# Swapping antibody residues against a DUF3223 domain protein

The target is a DUF3223 domain-containing protein from Pseudomonadota.

Target sequence: MAKAQPIEIAGHEFARKADALAFMKVMLNRYRPGDIVSTVDGAFLVEALKRHPDATSKIGPGVRNFEVRSADYGTQCFWILRTDGSEERFSYKKCV

Starting antibody, heavy then light variable domain, each numbered sequentially from its first residue: VH: DVKLVESGGGLVKLGGSLKLSCAASGFTSTLGFESWVRQTPEKRLELVATILVGGSLTYHPDTMKGRFTISRDNAKNTLYLQMSSLKSEDTALYYCARTHLATRLIYQYWGQGTTLTVSS VL: DVVMTQTPLSLPVSLGDPASISCRSSQSLLHSDGNNYLHWYLQKPGQSPKLLIYKASNRASGVPDKFSGSGSGTDFTLKISRVEAEDQGVYFCSQSVTDAVTFGGGTKLEIK

This is the structural model for those sequences.
């Protein structure tokens, strides 16, 4: 209770939540809107997404890919492309 | 004692379809990627498709899209390749290959392959 | 696609001599994480490919230290310090800097 709990996602160890957030921010910024996320980054995001409070509904029938899309105020965010063709955005910040 | 065993190859006519299988056993990790990699008669190696083990995330090169579909039954640890509209250039030895946990697309494990021959 | 060019295509070598194989890529294989995603595989006669070197210079488990990899960016080299009969086969370089993994055309190493 007195110390930060380490986080492991897809074989990556993070000493603190802030380290995992920084890692995913750097990941997101490697892409531009319209880009398909690589399978390696996608594998990490699948594991991160399982930690989301709404993981079951966000994942749905399964994640086929991720895409980066424009968001408000000139930012961007990850979008889930599901196996049934449906799509939904998620906040990586809620995955930690 | 890890093992990958391909099956389902054979002789198929132009325009035909075939489904390949690869049974995985002995792997302790549920993370990693599995790919179909084919070797042409000229001995060139070509990626056909990749899937995340334990998930549904996939990749198909542009040259393979629409004709080949990778899938996996994660409960059975079995990888599949559904092939359709087969052409003569699809004649090859088809390997399944798997990465180790925490590695990128670096194929640590290979099966022995299954042969597809497409005839006119 | 990233085109991988190997030289030579055929490499006859006297027993006990060193050997060197070159691999060049049409694009840099240096990823933003600081790693070069260039790998070497050996396919012995009648066998599947086996991983020798990953990320330019790291030997895979069980690979003897007579095999060494070097290079960065677009130019890479595999060296064998003393060639033995069991080293015969086709050597392939491969890149995985992107999902579109590609392979070199291969170098056939034979004892002369």
């Amino acid at each position: 209770m007195a110390k930060a709990q380490p986080i492991e996602i897809a074989g990556h160890e993070f000493a603190r939540k802030a380290d995992a957030l920084a890692f995913m921010k750097v990941m997101l910024n490697r892409y531009r809107p319209g880009d398909i996320v690589s399978t390696v980054d996608g594998a990490f995001l699948v594991e991160a997404l399982k930690r989301h409070p709404d993981a079951t509904s966000k994942i749905g029938p399964g994640v086929r890919n991720f895409e980066v899309r424009s968001a408000d105020y000139g930012t961007q965010c990850f979008w889930i492309l599901r196996t049934d063709g449906s799509e939904e955005r998620f906040s990586y910040k809620k995955c930690v | 004692d890890v093992k990958l065993v391909e099956s389902g190859g054979g002789l198929v006519k132009l325009g035909g379809s075939l489904k390949l299988s690869c049974a995985a056993s002995g792997f302790t990790s549920t993370l990693g990627f599995e790919s179909w990699v084919r070797q042409t008669p000229e001995k060139r190696l070509e990626l056909v498709a990749t899937i995340l083990v334990g998930g549904s995330l996939t990749y198909h090169p542009d040259t393979m899209k629409g004709r080949f579909t990778i899938s996996r039954d994660n409960a059975k640890n079995t990888l599949y390749l559904q092939m359709s509209s087969l052409k003569s250039e699809d004649t090859a030895l088809y390997y399944c290959a798997r990465t180790h946990l925490a590695t990128r697309l670096i194929y640590q494990y290979w099966g022995q392959g299954t042969t597809l021959t497409v005839s006119s | 696609d990233v085109v991988m060019t190997q030289t030579p295509l055929s490499l006859p070598v006297s027993l006990g001599d060193p050997a060197s194989i070159s691999c060049r890529s049409s694009q840099s294989l240096l990823h933003s994480d600081g790693n070069n995603y260039l790998h070497w595989y050996l396919q012995k006669p009648g066998q599947s490919p086996k991983l020798l070197i990953y990320k330019a210079s790291n030997r895979a488990s069980g690979v003897p230290d007579k095999f060494s990899g070097s290079g960065s960016g677009t130019d890479f080299t595999l060296k064998i310090s003393r060639v033995e009969a069991e080293d015969q086969g086709v050597y392939f370089c491969s890149q995985s800097v992107t999902d579109a993994v590609t392979f070199g055309g291969g170098t056939k190493l034979e004892i002369k």

Every structure and every binding outcome described here comes out of a computer model; none of it has been measured.

1. Is the heavy R104L/light D99E variant a stronger binder than the starting antibody, our first working design? Heavy R104, in the third heavy loop (CDR-H3), packs against target V40. Light D99, in the third light loop (CDR-L3), rests on target S38 and T39 and hydrogen-bonds to T39, both to its backbone and to its side chain. No, it's predicted to be a much weaker binder, so the working design stays as it is. The model finds no placement it trusts for either new residue. D99E keeps the negative charge but lengthens the side chain, which may upset a close fit at T39; the pair can't show which swap does the harm.

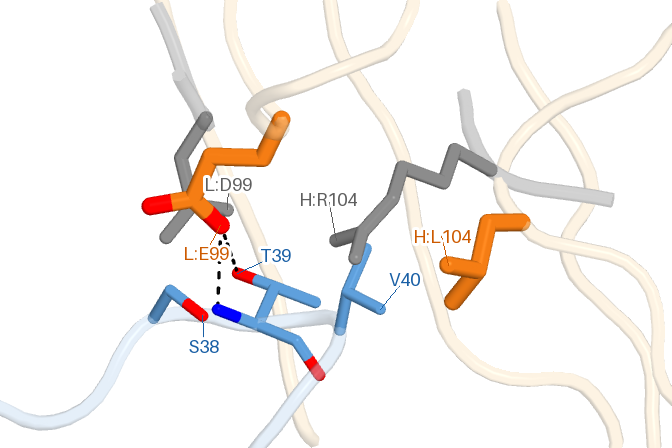
Close-up of heavy R104L and light D99E, with the old side chains in gray, the new ones in orange and target residues S38, T39 and V40 in blue. Only one of the repeated predictions is pictured each time, with dashes for its possible hydrogen bonds; the discussion ignores those that don't recur across predictions.

2. Is the heavy F33D/L52F variant predicted to bind the target more strongly? Heavy F33, in CDR-H1, packs on target T39, V40 and A43, along one helix. Heavy L52, in CDR-H2, packs on A43 as well. No, the model expects far weaker binding, and neither swap is kept. The model can't place the variant with confidence, so there are no new contacts to read. A likely reason is that F33D puts a charged side chain where a nonpolar ring had covered V40 and A43. What L52F contributes can't be seen from this pair.

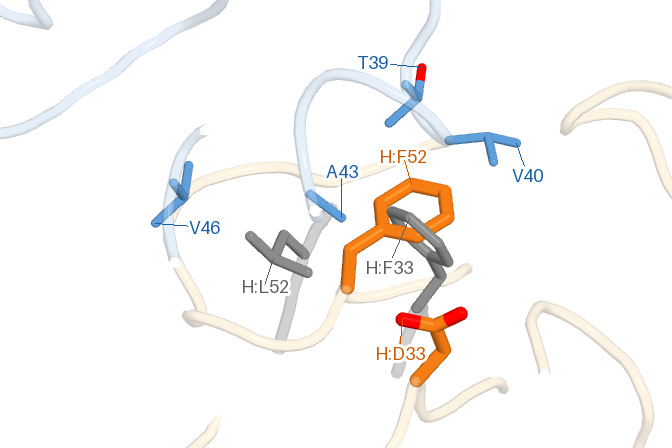
Close-up of heavy F33D and L52F, with target residues T39, V40, A43 and V46.

3. Judge the heavy L31E/L52K variant: does predicted binding to the target drop? Heavy L31, in CDR-H1, only grazes target E47, while heavy L52 packs on A43. Yes, it's predicted to drop, and the working design is unchanged. E31 finds no lasting partner on the target, though K52 still lies on A43. Around them, heavy S56 gains a hydrogen bond to the backbone of V63, and heavy L57 shifts from T39 to A43 and V46, while heavy F33 loses A43. L31E brings a negative charge towards the target's own negative E47, which probably doesn't help.

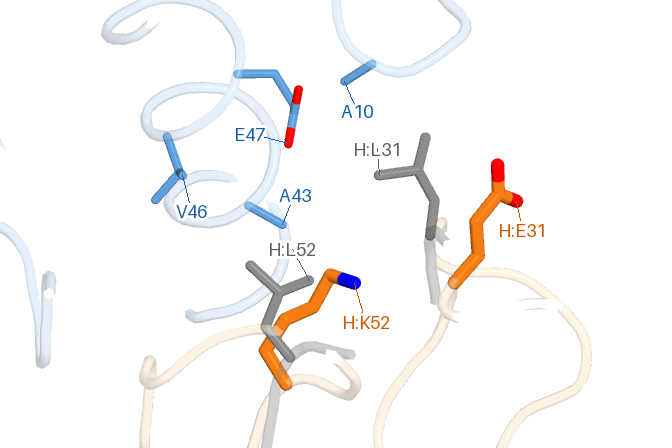
Close-up of heavy L31E and L52K, with target residues A10, A43, V46 and E47.

4. What is the expected binding consequence of the heavy L52F/S56N variant? L52 packs on target A43, and S56, also in CDR-H2, lightly brushes G62, V63, R64 and T83. Improvement, by the model's reckoning, and both swaps join the working design. F52 now covers V46 as well as A43, and N56 packs on T83. Heavy L57 trades T39 for A43, and heavy T103 reaches H12. Some contacts go: the backbone pairing of heavy T58 with R64, and heavy R104's packing on V40. The larger, aromatic F52 probably suits this nonpolar patch, though the share owed to N56 is unknown.

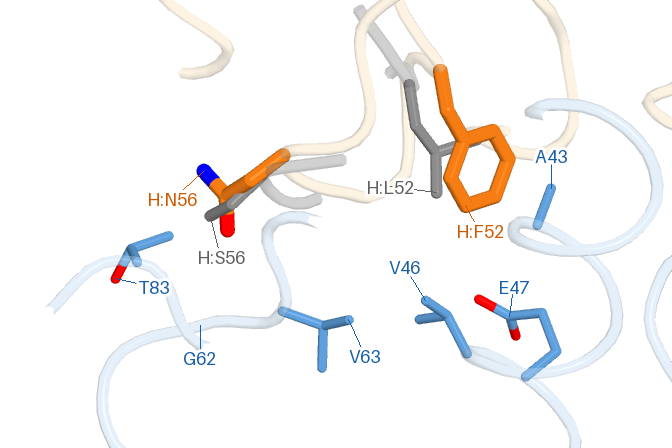
Close-up of heavy L52F and S56N, with target residues A43, V46, E47, G62, V63 and T83.

5. Would swapping the working design for the heavy L105M/light D99N variant improve our predicted hit against the target? Heavy L105, in CDR-H3, packs on target V40. Light D99 rests on S38 and T39 and hydrogen-bonds to T39's backbone and side chain. No, the prediction is a severe setback, and neither swap is adopted. M105 merely skims V40. N99 still packs on T39 and keeps one hydrogen bond to it, but loses S38 and the bond to T39's backbone. Asparagine is close to aspartate in size but carries no charge, so the charge itself may matter here; L105M could share the blame.

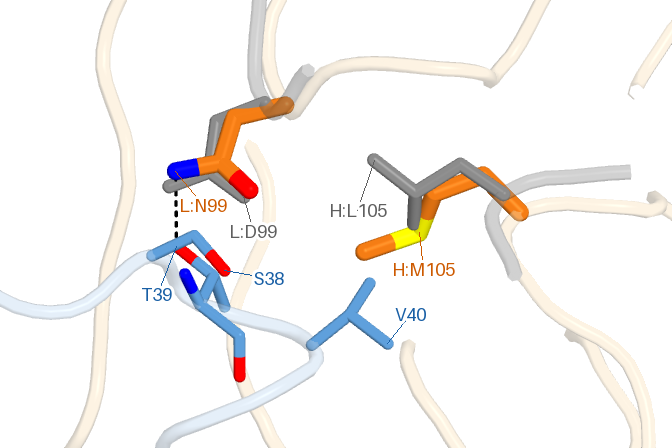
Close-up of heavy L105M and light D99N, with target residues S38, T39 and V40.

6. Is the heavy F33Y/light D99L variant predicted to be a stronger binder? Heavy F33 packs on target T39, V40 and A43, and light D99 holds S38 and T39, with its hydrogen bonds to T39. No, it's modelled as a much weaker binder, and the working design carries on without it. Neither new residue gets a trustworthy placement. Leucine can't form the side-chain hydrogen bonds that aspartate makes to T39, which is probably costly. Tyrosine differs from phenylalanine only by a hydroxyl, but whether that also hurts can't be separated here.

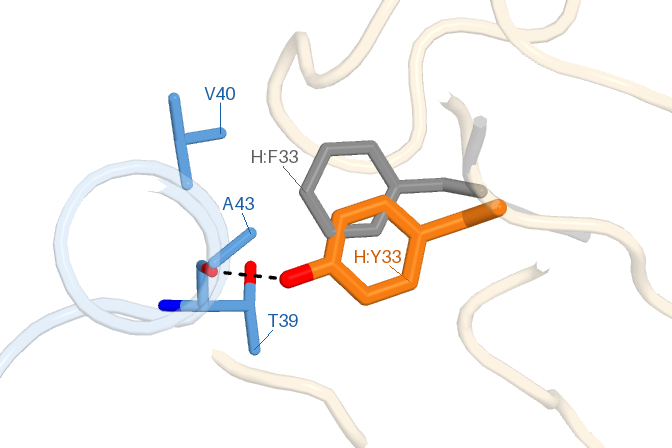
Close-up of heavy F33Y, with target residues T39, V40 and A43.

7. Is the heavy L31K/G54Y variant predicted to bind the target more strongly? In the working design, heavy L31 now packs on target A10 and E47, and heavy G54, in CDR-H2, lies close to E47 and K50 without really engaging them. No, its predicted binding is weaker, so L31 and G54 remain. K31 does form a salt bridge with E47, but it also sits near the positively charged K50 and gives up A10. Y54 makes no lasting contact. The repulsion between K31 and K50 may offset the new salt bridge, though Y54 could also be at fault.

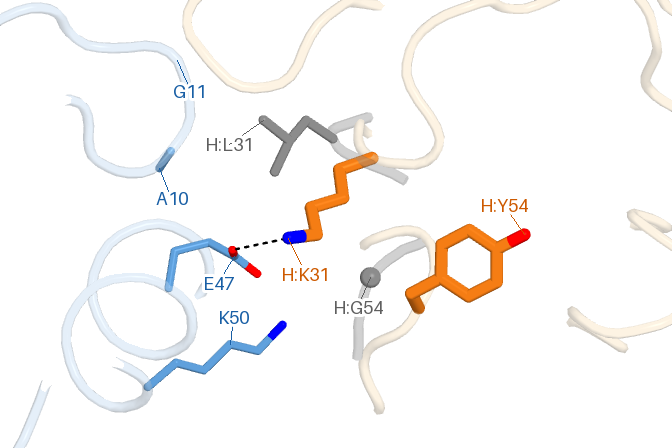
Close-up of heavy L31K and G54Y, with target residues A10, G11, E47 and K50.

8. Judge the light S32A/D99E variant: does predicted binding to the target drop? Light S32, in CDR-L1, just reaches target R30, and D99 makes its usual packing on S38 and T39 plus the hydrogen bonds to T39. Yes, it's predicted to drop, and both swaps are set aside. A32 loses the light touch on R30. E99, however, keeps all of aspartate's contacts in the modelled pose, so the contacts don't explain much of the decline. Glutamate's extra length may be a poorer fit, but that is only a guess.

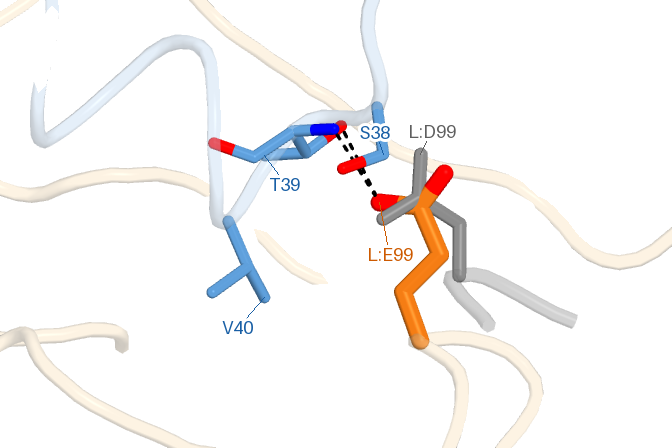
Close-up of light D99E, with target residues S38, T39 and V40.

9. What is the expected binding consequence of the heavy R104N/light D99I variant? Heavy R104 now only skirts target V40, whereas light D99 packs on S38 and T39 and hydrogen-bonds to T39. Decline, and a steep one in the model's view; the working design keeps both old residues. The model offers no dependable pose for the new pair. Isoleucine is nonpolar and can't replace aspartate's side-chain hydrogen bonds to T39, which is the likelier problem given how little R104 was touching. R104N still can't be cleared.

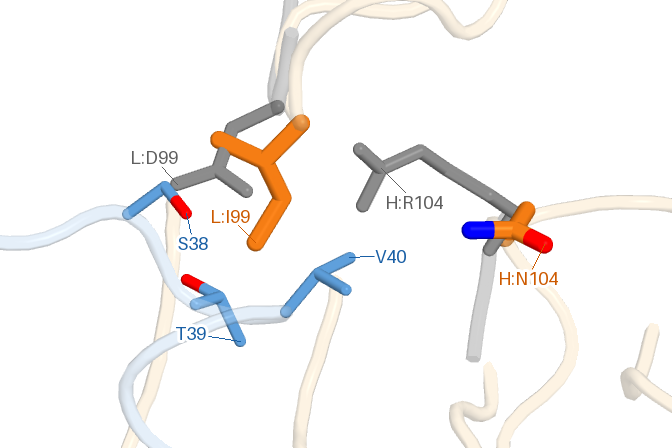
Close-up of heavy R104N and light D99I, the variant laid onto the earlier design's pose, with target residues S38, T39 and V40.

10. Would swapping the working design for the heavy F52Y/L101R variant improve our predicted hit against the target? F52 packs on target A43 and V46, while heavy L101, in CDR-H3, has no lasting contact with the target. Yes, an improvement is predicted, and both swaps are carried forward. Y52 keeps A43 and V46, adds packing on E47 and forms a hydrogen bond with it. The backbone of heavy G54 also gains a hydrogen bond to K50. R101 still touches nothing steadily. Tyrosine probably helps by keeping the aromatic ring while adding a polar hydroxyl beside E47; what R101 does is unclear.

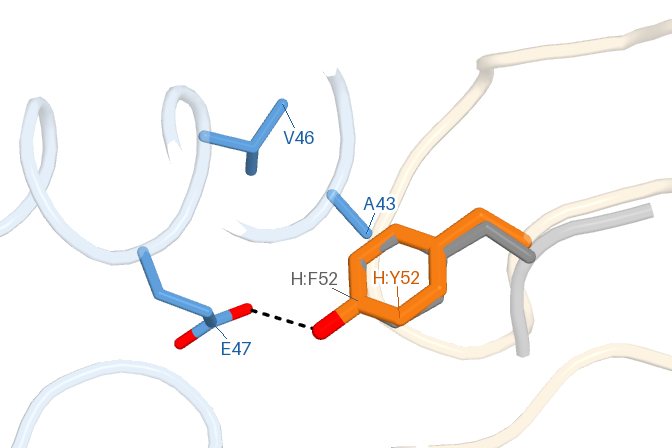
Close-up of heavy F52Y, with target residues A43, V46 and E47.

11. Is the heavy F33Y/Y52T variant predicted to be a stronger binder? F33 packs on target T39, V40 and A43. Y52 covers A43, V46 and E47 and hydrogen-bonds to E47. No, it's predicted to be a far weaker binder, and the working design holds on to F33 and Y52. No reliable placement comes back for either residue. Threonine has a hydroxyl but no ring and much less bulk, so it probably can't cover the same surface as tyrosine. F33Y may add to the loss.

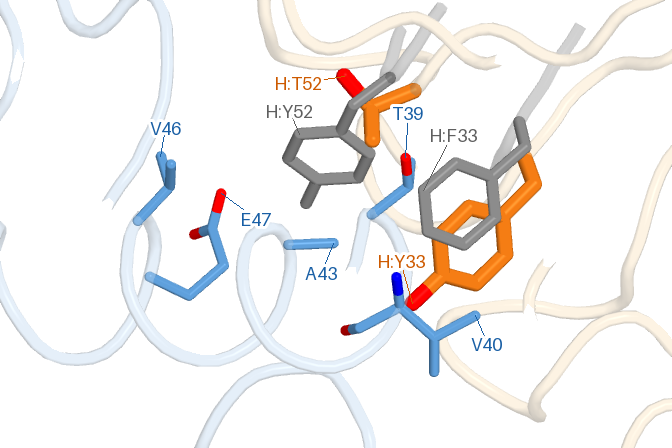
Close-up of heavy F33Y and Y52T, with target residues T39, V40, A43, V46 and E47.

12. Is the heavy G54N/N56V variant predicted to bind the target more strongly? G54 hydrogen-bonds to target K50 through its backbone, and N56 packs on T83. No, the prediction is for weaker binding, and neither swap is taken up. N54 makes a hydrogen bond to E47 in place of the one to K50, and V56 packs on V63 instead of T83. These look like near-even trades, so the contacts alone don't explain the result. One possibility is that a polar residue suits position 56 better than valine does.

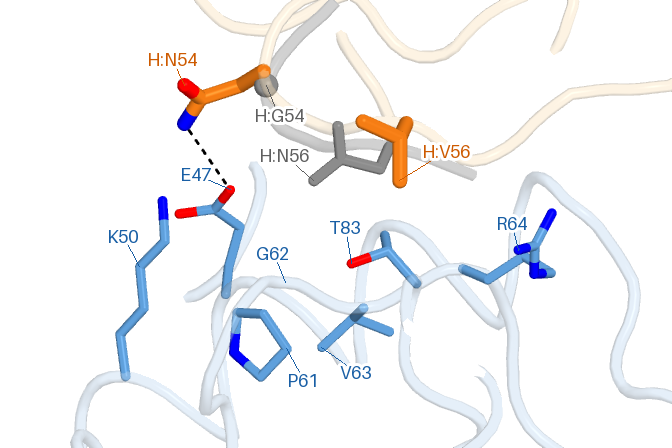
Close-up of heavy G54N and N56V, with target residues E47, K50, P61, G62, V63, R64 and T83.

13. Judge the heavy F33L/L57F variant: does predicted binding to the target drop? F33 packs on target T39, V40 and A43. L57, in CDR-H2, nestles among G42, A43, V46, V63, N65 and F66. Yes, it's predicted to drop sharply, so both residues stay put. L33 keeps T39 and V40 but loses A43. F57 picks up T39 and R64 but leaves V63 and F66, and the contacts of G54 with K50 and N56 with T83 vanish too. Leucine is nonpolar like phenylalanine but smaller and without a ring, so it probably covers the helix less well; F57 may be equally to blame.

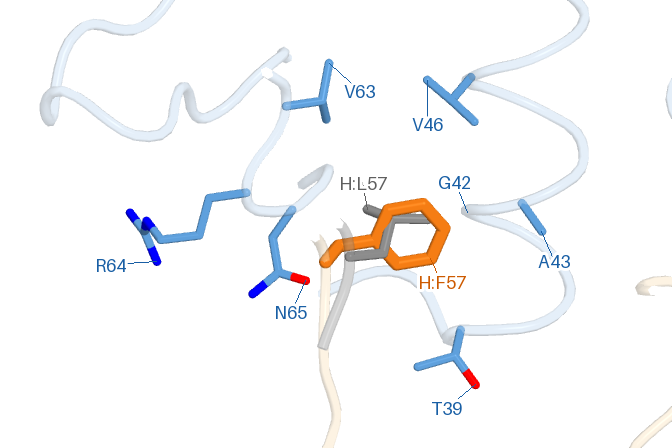
Close-up of heavy L57F, with target residues T39, G42, A43, V46, V63, R64 and N65.

14. What is the expected binding consequence of the heavy Y52L/N56D variant? Y52 packs on target A43, V46 and E47 and hydrogen-bonds to E47, while N56 packs on T83. Decline, and a large one according to the model; the working design is left alone. L52 holds only A43. D56 stays on T83, and its backbone gains a hydrogen bond to R64. Elsewhere, L31 lets go of A10, G54 of K50 and T103 of H12. Leucine has neither tyrosine's ring nor its hydroxyl, which probably accounts for the lost hold on E47, though N56D may contribute.

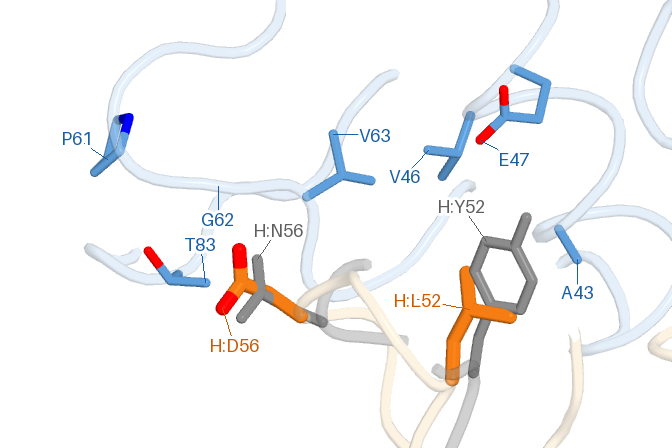
Close-up of heavy Y52L and N56D, with target residues A43, V46, E47, P61, G62, V63 and T83.

15. Would swapping the working design for the heavy G32A/R104G variant improve our predicted hit against the target? G32, in CDR-H1, has no lasting contact with the target, and R104 comes only fleetingly near V40. Yes, the model calls it an improvement, and both swaps enter the working design. A32 still touches nothing steadily, and G104 makes no more of V40 than arginine did. N56 gains packing on G62, and light H31 packs on R30, while heavy L105 loses V40. The direct contacts don't explain the gain; any benefit may come through the shape of the loops, which is speculation.

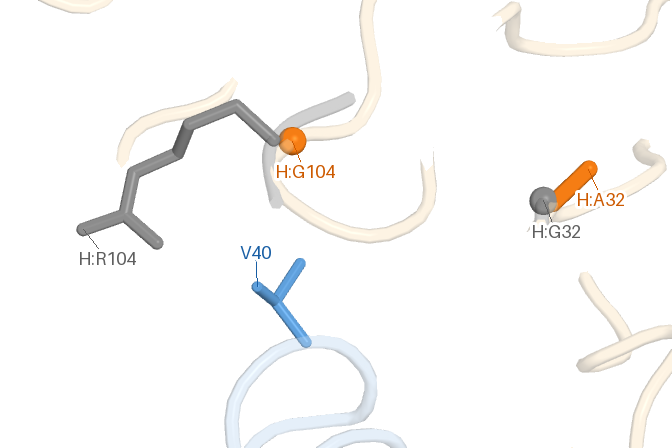
Close-up of heavy G32A and R104G, with target residue V40.

16. Is the heavy F33N/light D99L variant predicted to be a stronger binder? F33 packs on target T39, V40 and A43, and light D99 holds S38 and T39 with its hydrogen bonds to T39. No, it's predicted to be a much weaker binder, and the working design is kept. The model can't settle either residue convincingly. F33N replaces a nonpolar ring with a small polar group, and D99L does away with a charged, hydrogen-bonding one. Each probably works against its surroundings, but their shares can't be told apart.

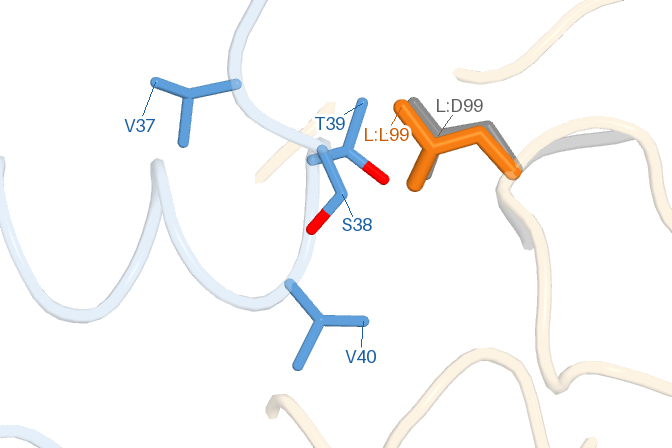
Close-up of light D99L, the variant laid onto the earlier design's pose, with target residues V37, S38, T39 and V40.

17. Is the heavy F33W/G54W variant predicted to bind the target more strongly? F33 packs on target T39, V40 and A43, and G54's backbone hydrogen-bonds to K50. No, its predicted binding is far weaker, so neither tryptophan is kept. W33 retains all of F33's contacts, and W54 packs on V46 and K50. T103 reaches G11, L105 regains V40 and light S32 hydrogen-bonds to R30. Against that, Y52 loses V46, N56 loses G62 and L57 loses its backbone pairing with V63. Two such bulky side chains may crowd their neighbors, but the new contacts leave the size of the drop largely unexplained.

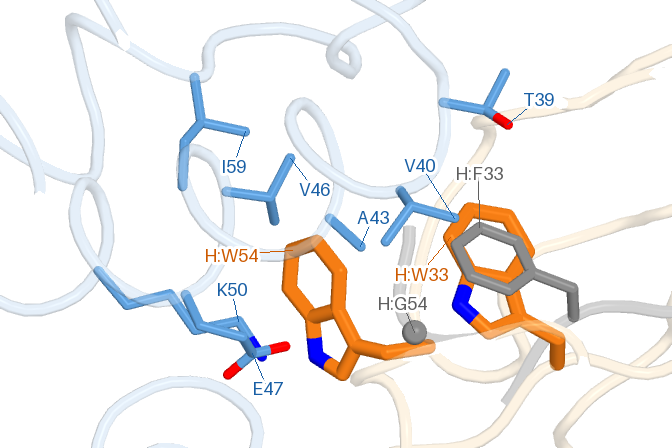
Close-up of heavy F33W and G54W, with target residues T39, V40, A43, V46, E47, K50 and I59.

18. Judge the heavy F33D/G54E variant: does predicted binding to the target drop? F33 packs on target T39, V40 and A43, and G54 hydrogen-bonds to K50 through its backbone. Yes, it's predicted to drop heavily, and the working design stands. Neither acidic residue is placed with any confidence. A charged aspartate is a poor match for the nonpolar V40 and A43, which probably explains much of the loss; the part played by G54E remains open.

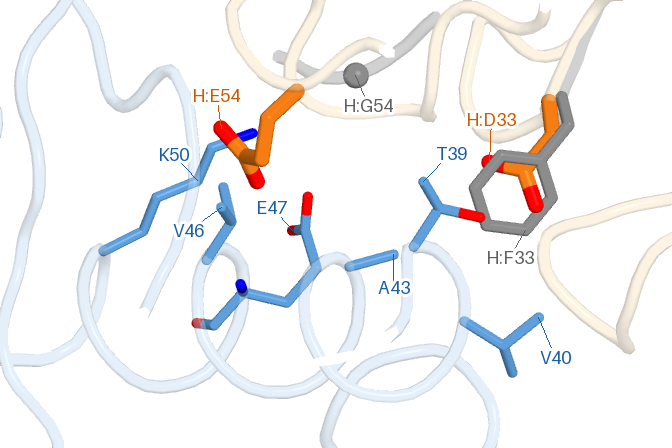
Close-up of heavy F33D and G54E, the variant laid onto the earlier design's pose, with target residues T39, V40, A43, V46, E47 and K50.

The best design overall is the working design as it stands after step 15. It carries heavy G32A/L52Y/S56N/L101R/R104G relative to the start and is predicted to bind far better than the starting antibody.

Final antibody, heavy then light variable domain: VH: DVKLVESGGGLVKLGGSLKLSCAASGFTSTLAFESWVRQTPEKRLELVATIYVGGNLTYHPDTMKGRFTISRDNAKNTLYLQMSSLKSEDTALYYCARTHRATGLIYQYWGQGTTLTVSS VL: DVVMTQTPLSLPVSLGDPASISCRSSQSLLHSDGNNYLHWYLQKPGQSPKLLIYKASNRASGVPDKFSGSGSGTDFTLKISRVEAEDQGVYFCSQSVTDAVTFGGGTKLEIK

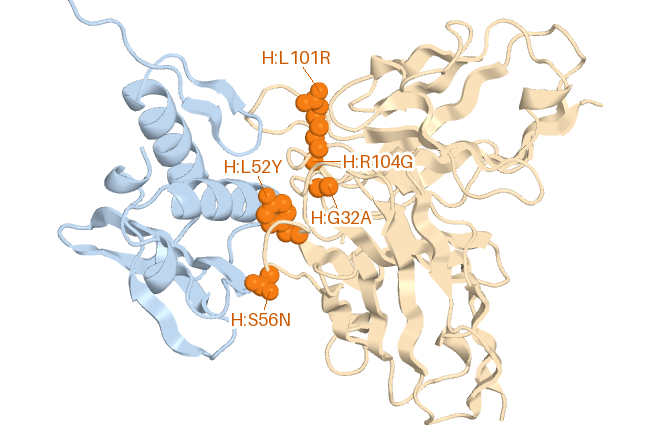
The whole final complex, with the target in pale blue, the binder in pale orange and the side chains that differ from the start as orange spheres.

What does this target want from a binder? The predictions favor a nonpolar, aromatic residue at heavy 33, over T39, V40 and A43. Phenylalanine outlasts every replacement tried there, though each came with a second swap, and even tryptophan, which kept the contacts, fared badly in company. At heavy 52 they favor an aromatic side chain, with tyrosine best placed to cover A43 and V46 and also hydrogen-bond to E47; lysine, threonine and leucine all sit in variants predicted to be weaker. Heavy 57 seems to want leucine, which fits among G42, A43, V46, V63, N65 and F66, though phenylalanine was tried only alongside F33L.

At light 99, the predictions favor aspartate, which is short, charged and able to hydrogen-bond to T39. Avoid leucine and isoleucine there, and be wary of asparagine and even glutamate. Nonpolar leucine looks best at heavy 31, near A10 and E47, where either charge accompanied a predicted loss. Glycine is the safest choice at heavy 54, beside K50, and asparagine at heavy 56, near G62 and T83, but neither position was tested alone. The swaps at heavy 32, 101 and 104 came along with predicted gains without making firm contacts of their own, so treat them as useful companions rather than proven causes.